The target is a VapC family toxin from an Actinomycetes type II toxin-antitoxin system, or possibly one domain of it. The binding site was largely helical, with adjoining strands and loops, and the binder was a nanobody.

Target sequence: MTALVIEASVLVSLWLDLGDSPTISRRLEGTTLHAADHLFVEAVNVLRRRRNTGHLDRAAAETAFAGVTAAPIRRWPFALVSERMRELGPDVSTCDPAYVARAERLRAPLLTRDVKLSRVPGMRCDIEIC

Starting nanobody: QVQLQESGGGLVQSGGSLRLSCAASRNLSSFNLMGWYRQAPGNQRELVASITSDGRANYVDSVKGRFTISRDIAENTVYLQMNSLNPEDTAVYYCKGLYASGYGFGFYWGKGTQVTVSS

Folding the sequences together gives this model.
């Protein structure tokens, strides 16, 4: 089992069956999933926003809420990565730096939907775009 | 390999009933959430019902009171009991599961089973 760090948007895409979800599902096979401490708050807020704006049915939202919280993802306290997060700030504009710092600490890839992140210099982990 | 296989579809008269089954190739206890989805011709696949590992069911409004989702851990099977069927229920029905165990994590779909409700 290899470690993989994911951000909230990846998890939400899986539950909403967005575009590349089959490819993402295959990438997750055989991995142990890790994320920043606030993963579930972030994912729930994305789902709430889509429901509240009429882009996600109530029953589908409830199913996705249940799925997000049931996902076997190890979350890591902010305190363990806080210094590296502060160093990353300006260069990591669209992805929460906590996910990057966690991937670096674990020496594991970060799976992200942020294409710009693959071009940021000085990263200490592999960036995989989905 | 995690696999889901639907069965129990077919042709039924309006007002009739069908019971769909979704057999899992791994222990059902390792599926944290299971759901039934359907896709009518020309439409997007949509949720019908879901059930958590502790037995909580959720239904879209159009099927509440008519459909029941359930699990049988011993048979490794999730069921969708469909009563009071009408032609608007005609679709291909798919099983979807969230698998999570020591062997990995993923979302898996079955291949679908056709349900046709005649008027």
């Amino acid at each position: 089992m290899t470690a993989l760090v994911i951000e909230a948007s990846v998890l939400v895409s899986l539950w909403l069956d967005l575009g590349d979800s089959p490819t993402i599902s295959r990438r997750l096979e055989g991995t142990t999933l890790h994320a920043a401490d606030h993963l579930f708050v972030e994912a729930v807020n994305v789902l709430r926003r889509r429901r509240n704006t009429g882009h996600l049915d109530r029953a589908a939202a409830e199913t996705a809420f249940a799925g997000v919280t049931a996902a076997p993802i190890r979350r890591w306290p902010f305190a363990l990565v806080s210094e590296r997060m502060r160093e990353l700030g300006p260069d990591v504009s669209t992805c929460d730096p906590a996910y990057v710092a966690r991937a670096e600490r674990l020496r594991a890839p970060l799976l992200t939907r942020d294409v710009k992140l693959s071009r940021v210099p000085g990263m200490r982990c592999d960036i995989e775009i989905c | 390999q995690v696999q889901l296989q639907e069965s129990g579809g077919g042709l039924v008269q309006s007002g009739g009933s069908l019971r769909l089954s979704c057999a899992a190739s791994r222990n059902l206890s390792s599926f944290n959430l299971m759901g039934w989805y359907r896709q009518a011709p020309g439409n997007q696949r949509e949720l019908v019902a879901s059930i958590t590992s502790d037995g909580r069911a959720n239904y879209v409004d159009s099927v509440k009171g008519r459909f029941t989702i359930s699990r049988d851990i011993a048979e490794n099977t999730v069921y969708l009991q469909m009563n009071s069927l009408n032609p608007e229920d005609t679709a291909v029905y798919y099983c979807k599961g969230l698998y999570a165990s020591g062997y990995g994590f993923g979302f898996y779909w079955g291949k679908g089973t056709q349900v046709t409700v005649s008027s």

Residues are numbered sequentially along each chain, with no antibody numbering scheme. All structures and effects described here came from computation, and none was measured in an experiment.

The first step was S50N in CDR2, where the nanobody's Ser50 hydrogen-bonded to and rested against Thr63 on a target helix. Predicted affinity fell sharply, and the substitution was dropped. The variant could not be placed on the target with confidence, which suggested that the longer amide fitted poorly where a small hydroxyl had served.

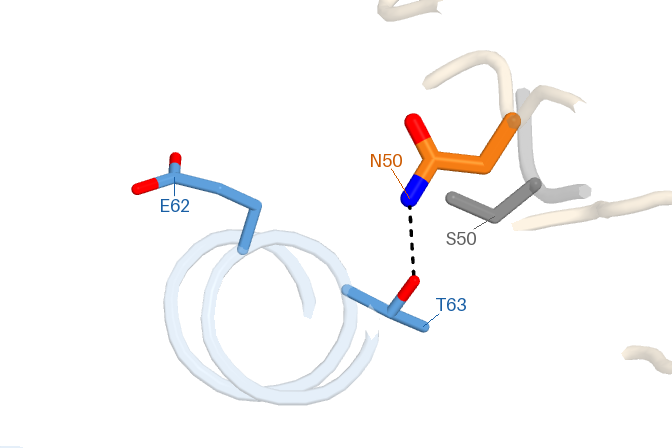
S50N near the target's Glu62 and Thr63, with the old side chain in gray, the new one in orange and target residues in blue. Only one of the repeated predictions is pictured each time, with dashes for its possible hydrogen bonds; the text follows the consensus of the predictions, so the two can differ.

Next came N32W in CDR1, where Asn32 lay against the target's Ala70 and hydrogen-bonded to its backbone. One would expect this variant to bind more weakly than the starting design, which remained the best. Tryptophan reached the target's Pro72 as well as Ala70 but gave up the hydrogen bond, and the nanobody's Asn58, Phe105 and Tyr108 each lost some packing. The large ring may have shifted the binder.

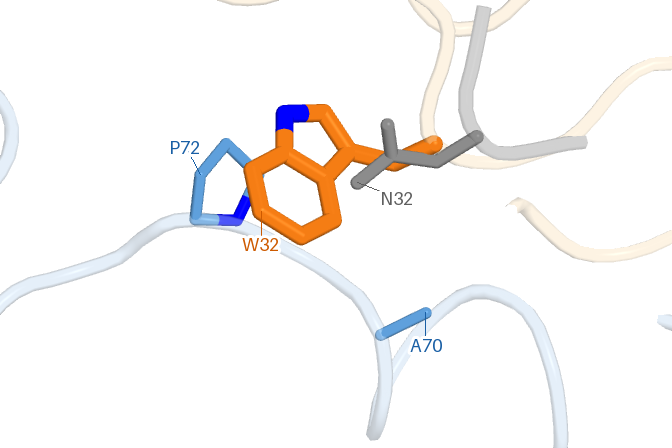
N32W with the target's Ala70 and Pro72.

The third step combined N32P with L98Q and F105M in CDR3. Asn32 had the Ala70 contacts just described, Leu98 leaned on the target's Trp15, and Phe105 sat among the target's Leu28, Leu33, Ala71 and Pro72. The variant seemed in the model to bind more strongly, and all three substitutions were carried forward.

Pro32 still touched Ala70, and Met105 kept the same hydrophobic neighbors except Leu28. Gln98 stayed against Trp15, reached the target's Gly67, and hydrogen-bonded to Trp15 and the Gly67 backbone. Elsewhere, the nanobody's Lys96 gained a salt bridge to the target's Asp17, while its Leu33 left Trp15 and its Tyr108 left the target's Glu29. Glutamine's polar end and methionine's flexibility were both plausible benefits, but neither was tested alone.

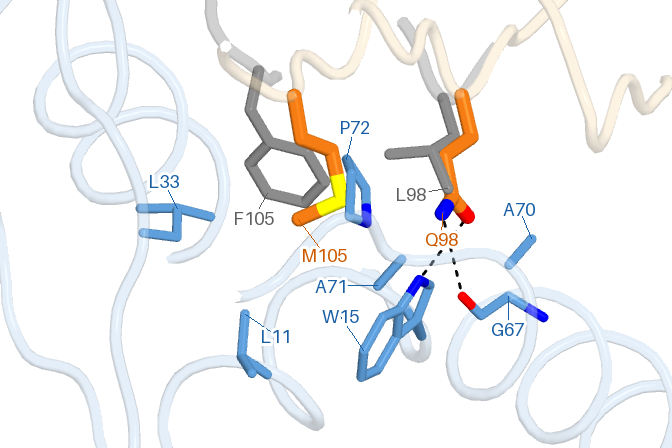
F105M and L98Q with the target's Leu11, Trp15, Leu33, Gly67, Ala70, Ala71 and Pro72.

S50Q, T52W and M105W were then made together. Ser50 was bonded to Thr63, Thr52 in CDR2 only grazed the target's Ala66, and Met105 lay on the target's Leu33, Ala71 and Pro72. Computed affinity dropped steeply, so none was kept. No reliable binding mode emerged. Every substitution added bulk, making crowding a likely cause, though its source could not be singled out.

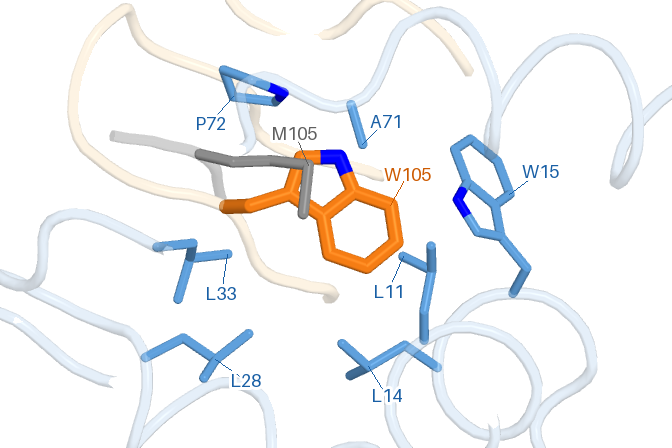
M105W with the target's Leu11, Leu14, Trp15, Leu28, Leu33, Ala71 and Pro72.

The fifth step was F107W in CDR3. Phe107 rested on the target's Leu14 and Trp15, with a backbone hydrogen bond to its Ser25. This variant would be expected to bind less tightly than the best design so far, and it was set aside. Tryptophan kept the Leu14 and Ser25 contacts and added a hydrogen bond to the Leu14 backbone, but no longer lay against Trp15. That aromatic contact was probably worth more than the new bond.

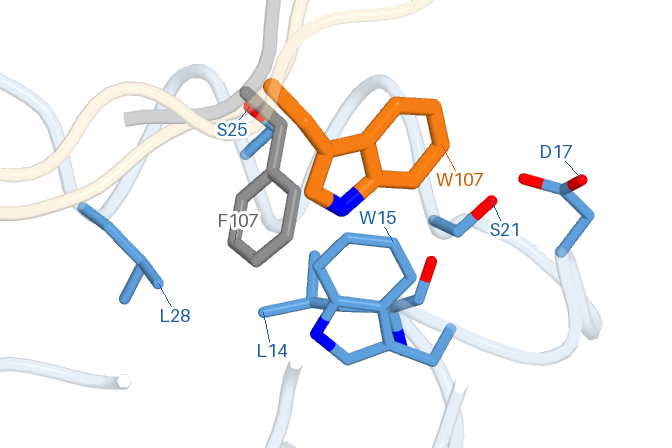
F107W with the target's Leu14, Trp15, Asp17, Ser21, Ser25 and Leu28.

N58S, A100S and S101A followed. Asn58 in CDR2 touched the target's Ala59 and hydrogen-bonded to its backbone, as well as to the target's Arg58 and Thr63. In CDR3, Ala100 met Pro72, and Ser101 had no lasting contact. Modelled binding appeared about as strong as before, and the best design so far stood. Ser58 traded the asparagine's contacts for a hydrogen bond to the target's Glu62, Ser100 still met Pro72, and Ala101 stayed clear of the target. The new bond may have offset the losses.

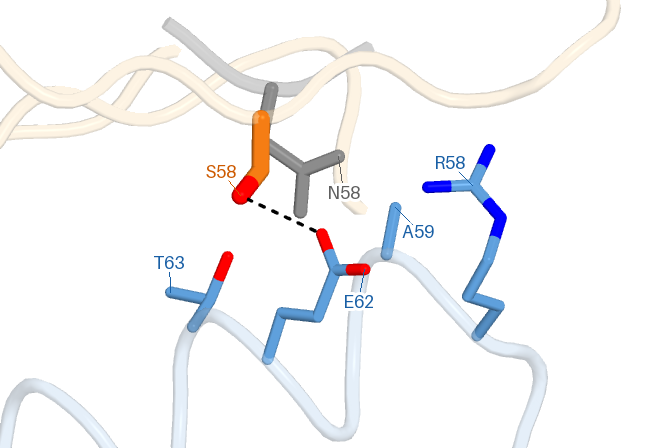
N58S with the target's Arg58, Ala59, Glu62 and Thr63.

The seventh step, K96A, replaced a CDR3 lysine that formed a salt bridge with Asp17 and a hydrogen bond to the Leu14 backbone. Predicted affinity rose, and the variant became the best design so far. Alanine itself only brushed Trp15, but framework residues Tyr37 and Trp109 now settled against the target's Leu18, with Trp109 leaving Asp17. Removing the long, charged side chain probably let these hydrophobic surfaces meet. A salt bridge does not always repay the cost of shielding its charges from water.

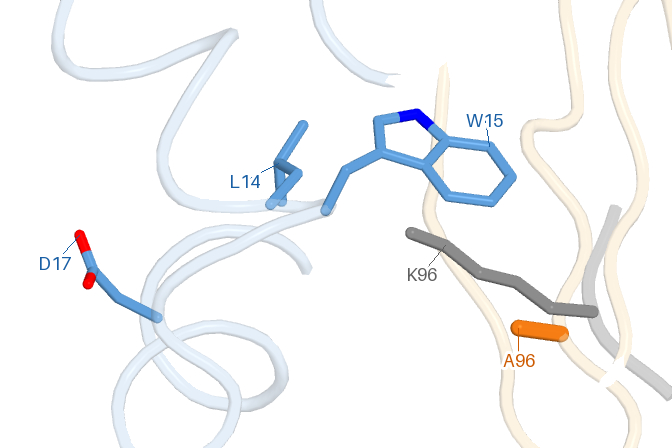
K96A with the target's Leu14, Trp15 and Asp17.

G35A, S50G and F107G came next. Gly35 in CDR1 was in marginal contact with Trp15, and Ser50 was bonded to Thr63. Phe107 lay against the target's Leu14, Trp15 and Ser21, with its backbone bonded to Ser25. One would expect far weaker binding from this variant, which was discarded. Its position on the target was uncertain. The glycines removed both a bonding hydroxyl and an aromatic ring, and either loss, or the added methyl at position 35, could have been responsible.

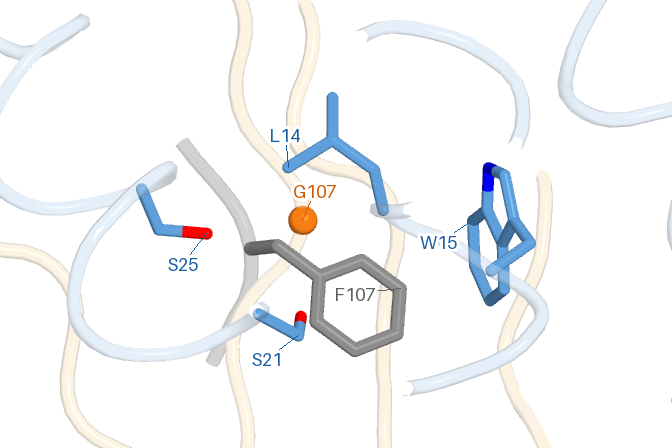
F107G with the target's Leu14, Trp15, Ser21 and Ser25.

The ninth step was Y59R in CDR2, where Tyr59 hydrogen-bonded through its backbone to the target's Arg58. The variant seemed, by prediction, to bind about as strongly as the best design so far, and was not adopted. Arginine only skimmed Ala59, while the nanobody's Val60 picked up the target's Asp57. The side chain here apparently contributed little.

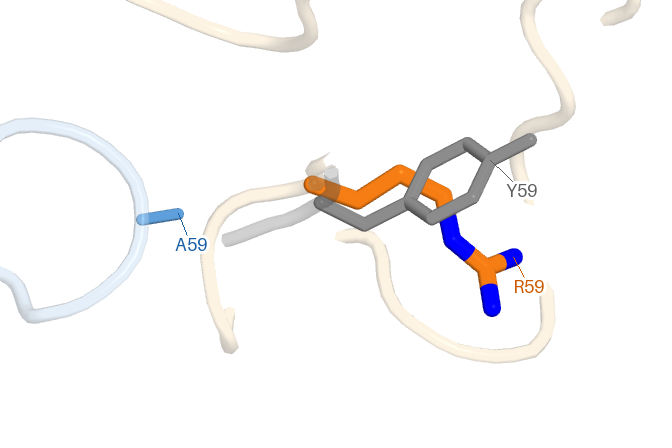
Y59R with the target's Ala59.

G104S then altered a CDR3 glycine that lay just within reach of the target's Met1, Thr31 and Pro72. Computed affinity went up, and the substitution was carried forward. Serine hydrogen-bonded to the backbone of Thr31, in a target strand. It likely supplied a polar anchor with little added bulk, and may also have steadied the loop.

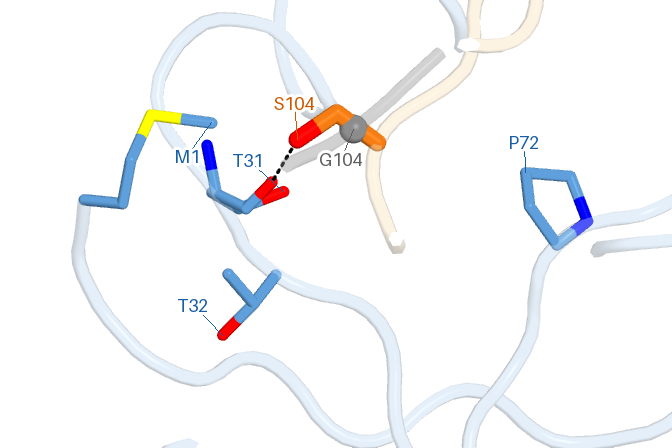
G104S with the target's Met1, Thr31, Thr32 and Pro72.

The eleventh step combined P32N, S50Y and Y103R. Pro32 touched Ala70, and Ser50 was bonded to Thr63. Tyr103 in CDR3 lay across the target's Thr32, Ile73 and Arg74, and its backbone paired with that of the target's Leu33. Much weaker binding would be expected of this variant, and it was not kept.

Asn32 stayed on Ala70 and bonded to the Ala66 backbone. Tyr50 touched Thr63 without a hydrogen bond, while the neighboring Leu47 and Asn58 lost part of their hold on that helix. Arg103 made only glancing contact with Thr31 and Thr32, and the backbone pairing was gone. Weakening both regions probably outweighed the new contacts of Phe107 with Ser21 and Tyr108 with Ser25.

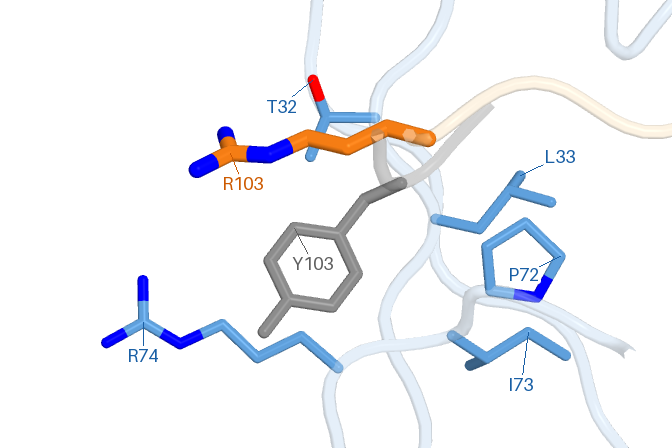
Y103R with the target's Thr32, Leu33, Pro72, Ile73 and Arg74.

P32V, A100I and S104T put β-branched residues where Pro32 met Ala70, Ala100 met Pro72 and Ser104 bonded to the Thr31 backbone. In the model, the variant appeared to bind less strongly, so the best design so far was unchanged. Val32 kept Ala70, and Ile100 touched both Ala70 and Pro72, but Thr104 lay against Met1 with no bond to Thr31. The nanobody's Tyr103 lost Thr32 and its backbone pairing, and Asn58 lost its bond to Thr63. The extra bulk may have nudged CDR3 off the target strand.

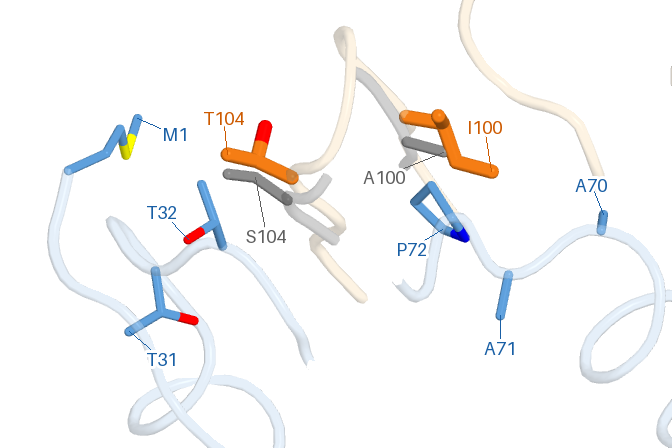
S104T and A100I with the target's Met1, Thr31, Thr32, Ala70, Ala71 and Pro72.

The thirteenth step was M105Y, at a methionine then nestled among the target's Leu11, Leu33, Ala71 and Pro72. Predicted affinity fell a long way, and methionine was retained. Tyrosine exchanged Leu11 for Leu28, giving the same neighbors that phenylalanine had at the start, while Tyr103 lost its backbone pairing and its contacts with Ile73 and Arg74. The rigid ring with its added hydroxyl likely sat badly in this nonpolar pocket and displaced the adjacent loop residues.

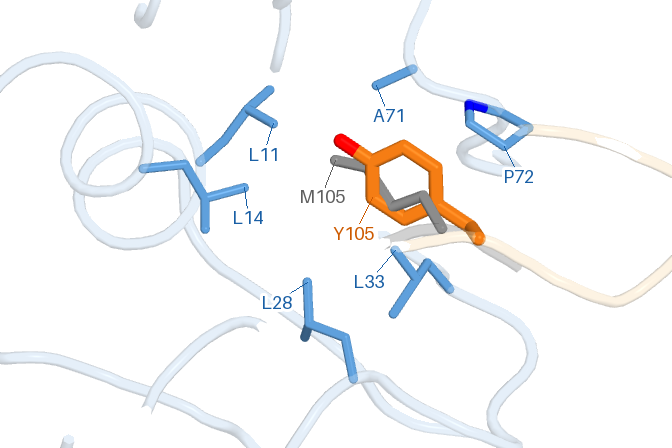
M105Y with the target's Leu11, Leu14, Leu28, Leu33, Ala71 and Pro72.

L33Y, S50L and Y59W were tried together. The nanobody's Leu33 in CDR1 touched Trp15 and Thr63, Ser50 was bonded to Thr63, and Tyr59 was only lightly against Ala59. One would expect this variant to bind far more weakly, and it was dropped. It yielded no dependable complex. Leucine could not replace the Ser50 hydrogen bond, although the larger aromatic residues may have contributed too.

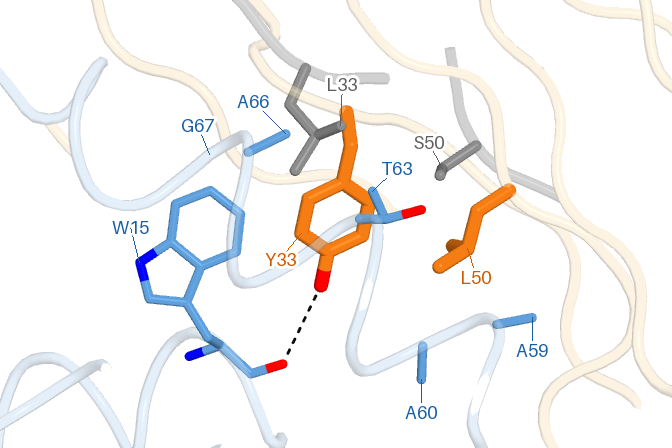
L33Y and S50L with the target's Trp15, Ala59, Ala60, Thr63, Ala66 and Gly67.

The fifteenth step was R56N in CDR2, where Arg56 scarcely reached Ala66. Modelled binding seemed about equal to that of the best design so far, and the substitution was not adopted. Asparagine made no persistent contact, though the Tyr59 backbone regained its bond to the target's Arg58. This position was probably too peripheral to matter much.

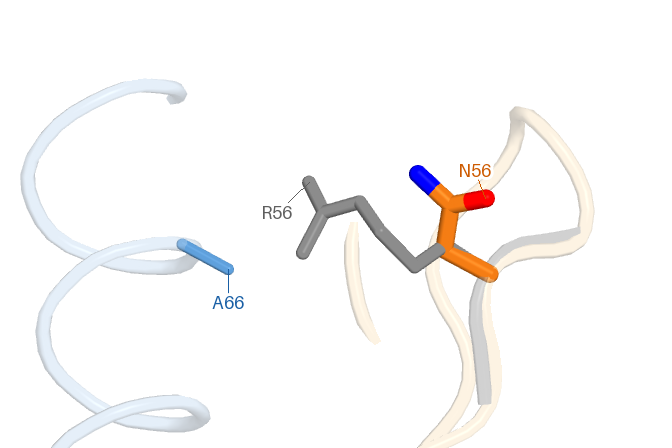
R56N with the target's Ala66.

The best design overall carried N32P, K96A, L98Q, G104S and F105M. It was predicted to bind far better than the starting nanobody, with a confidently modelled interface.

Final nanobody: QVQLQESGGGLVQSGGSLRLSCAASRNLSSFPLMGWYRQAPGNQRELVASITSDGRANYVDSVKGRFTISRDIAENTVYLQMNSLNPEDTAVYYCAGQYASGYSMGFYWGKGTQVTVSS

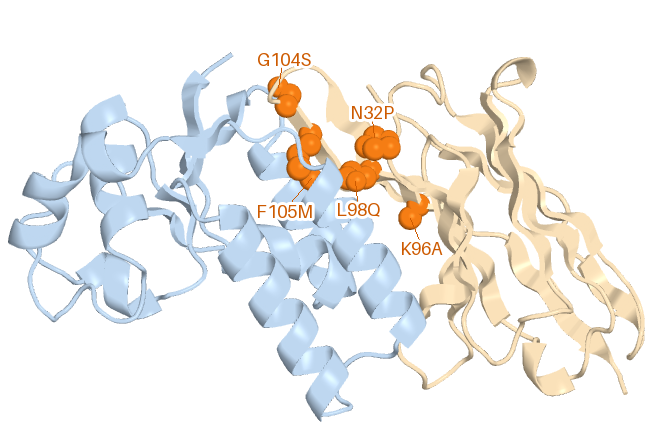
The whole final complex, with the target in pale blue, the nanobody in pale orange and the side chains that differ from the start as orange spheres.

Along the target helix bearing Ala59 and Thr63, the predictions favored a small hydrogen-bonding serine at nanobody position 50, supported by Leu47 and Asn58, with Asp61 paired to the target's Arg58. Every variant that replaced Ser50 fared far worse, although only asparagine was tested alone. Around the target's Trp15 and Leu18, they favored phenylalanine at 107 and a small, uncharged residue at 96 that left room for Tyr37 and Trp109. Glutamine at 98 and proline at 32 belonged to the best design, but their separate contributions were unresolved.

At the target's strands and neighboring pocket, the predictions favored Tyr103 with its backbone pairing intact, serine at 104 to bond with Thr31, and a flexible, nonpolar methionine at 105. Positions 56 and 59 appeared tolerant, and 58, 100 and 101 accepted modest changes made together. The choices to avoid were tryptophan at 32 or 107, lysine at 96, tyrosine at 105, and any added bulk that disturbed Ser50 or pulled CDR3 away from the target strand.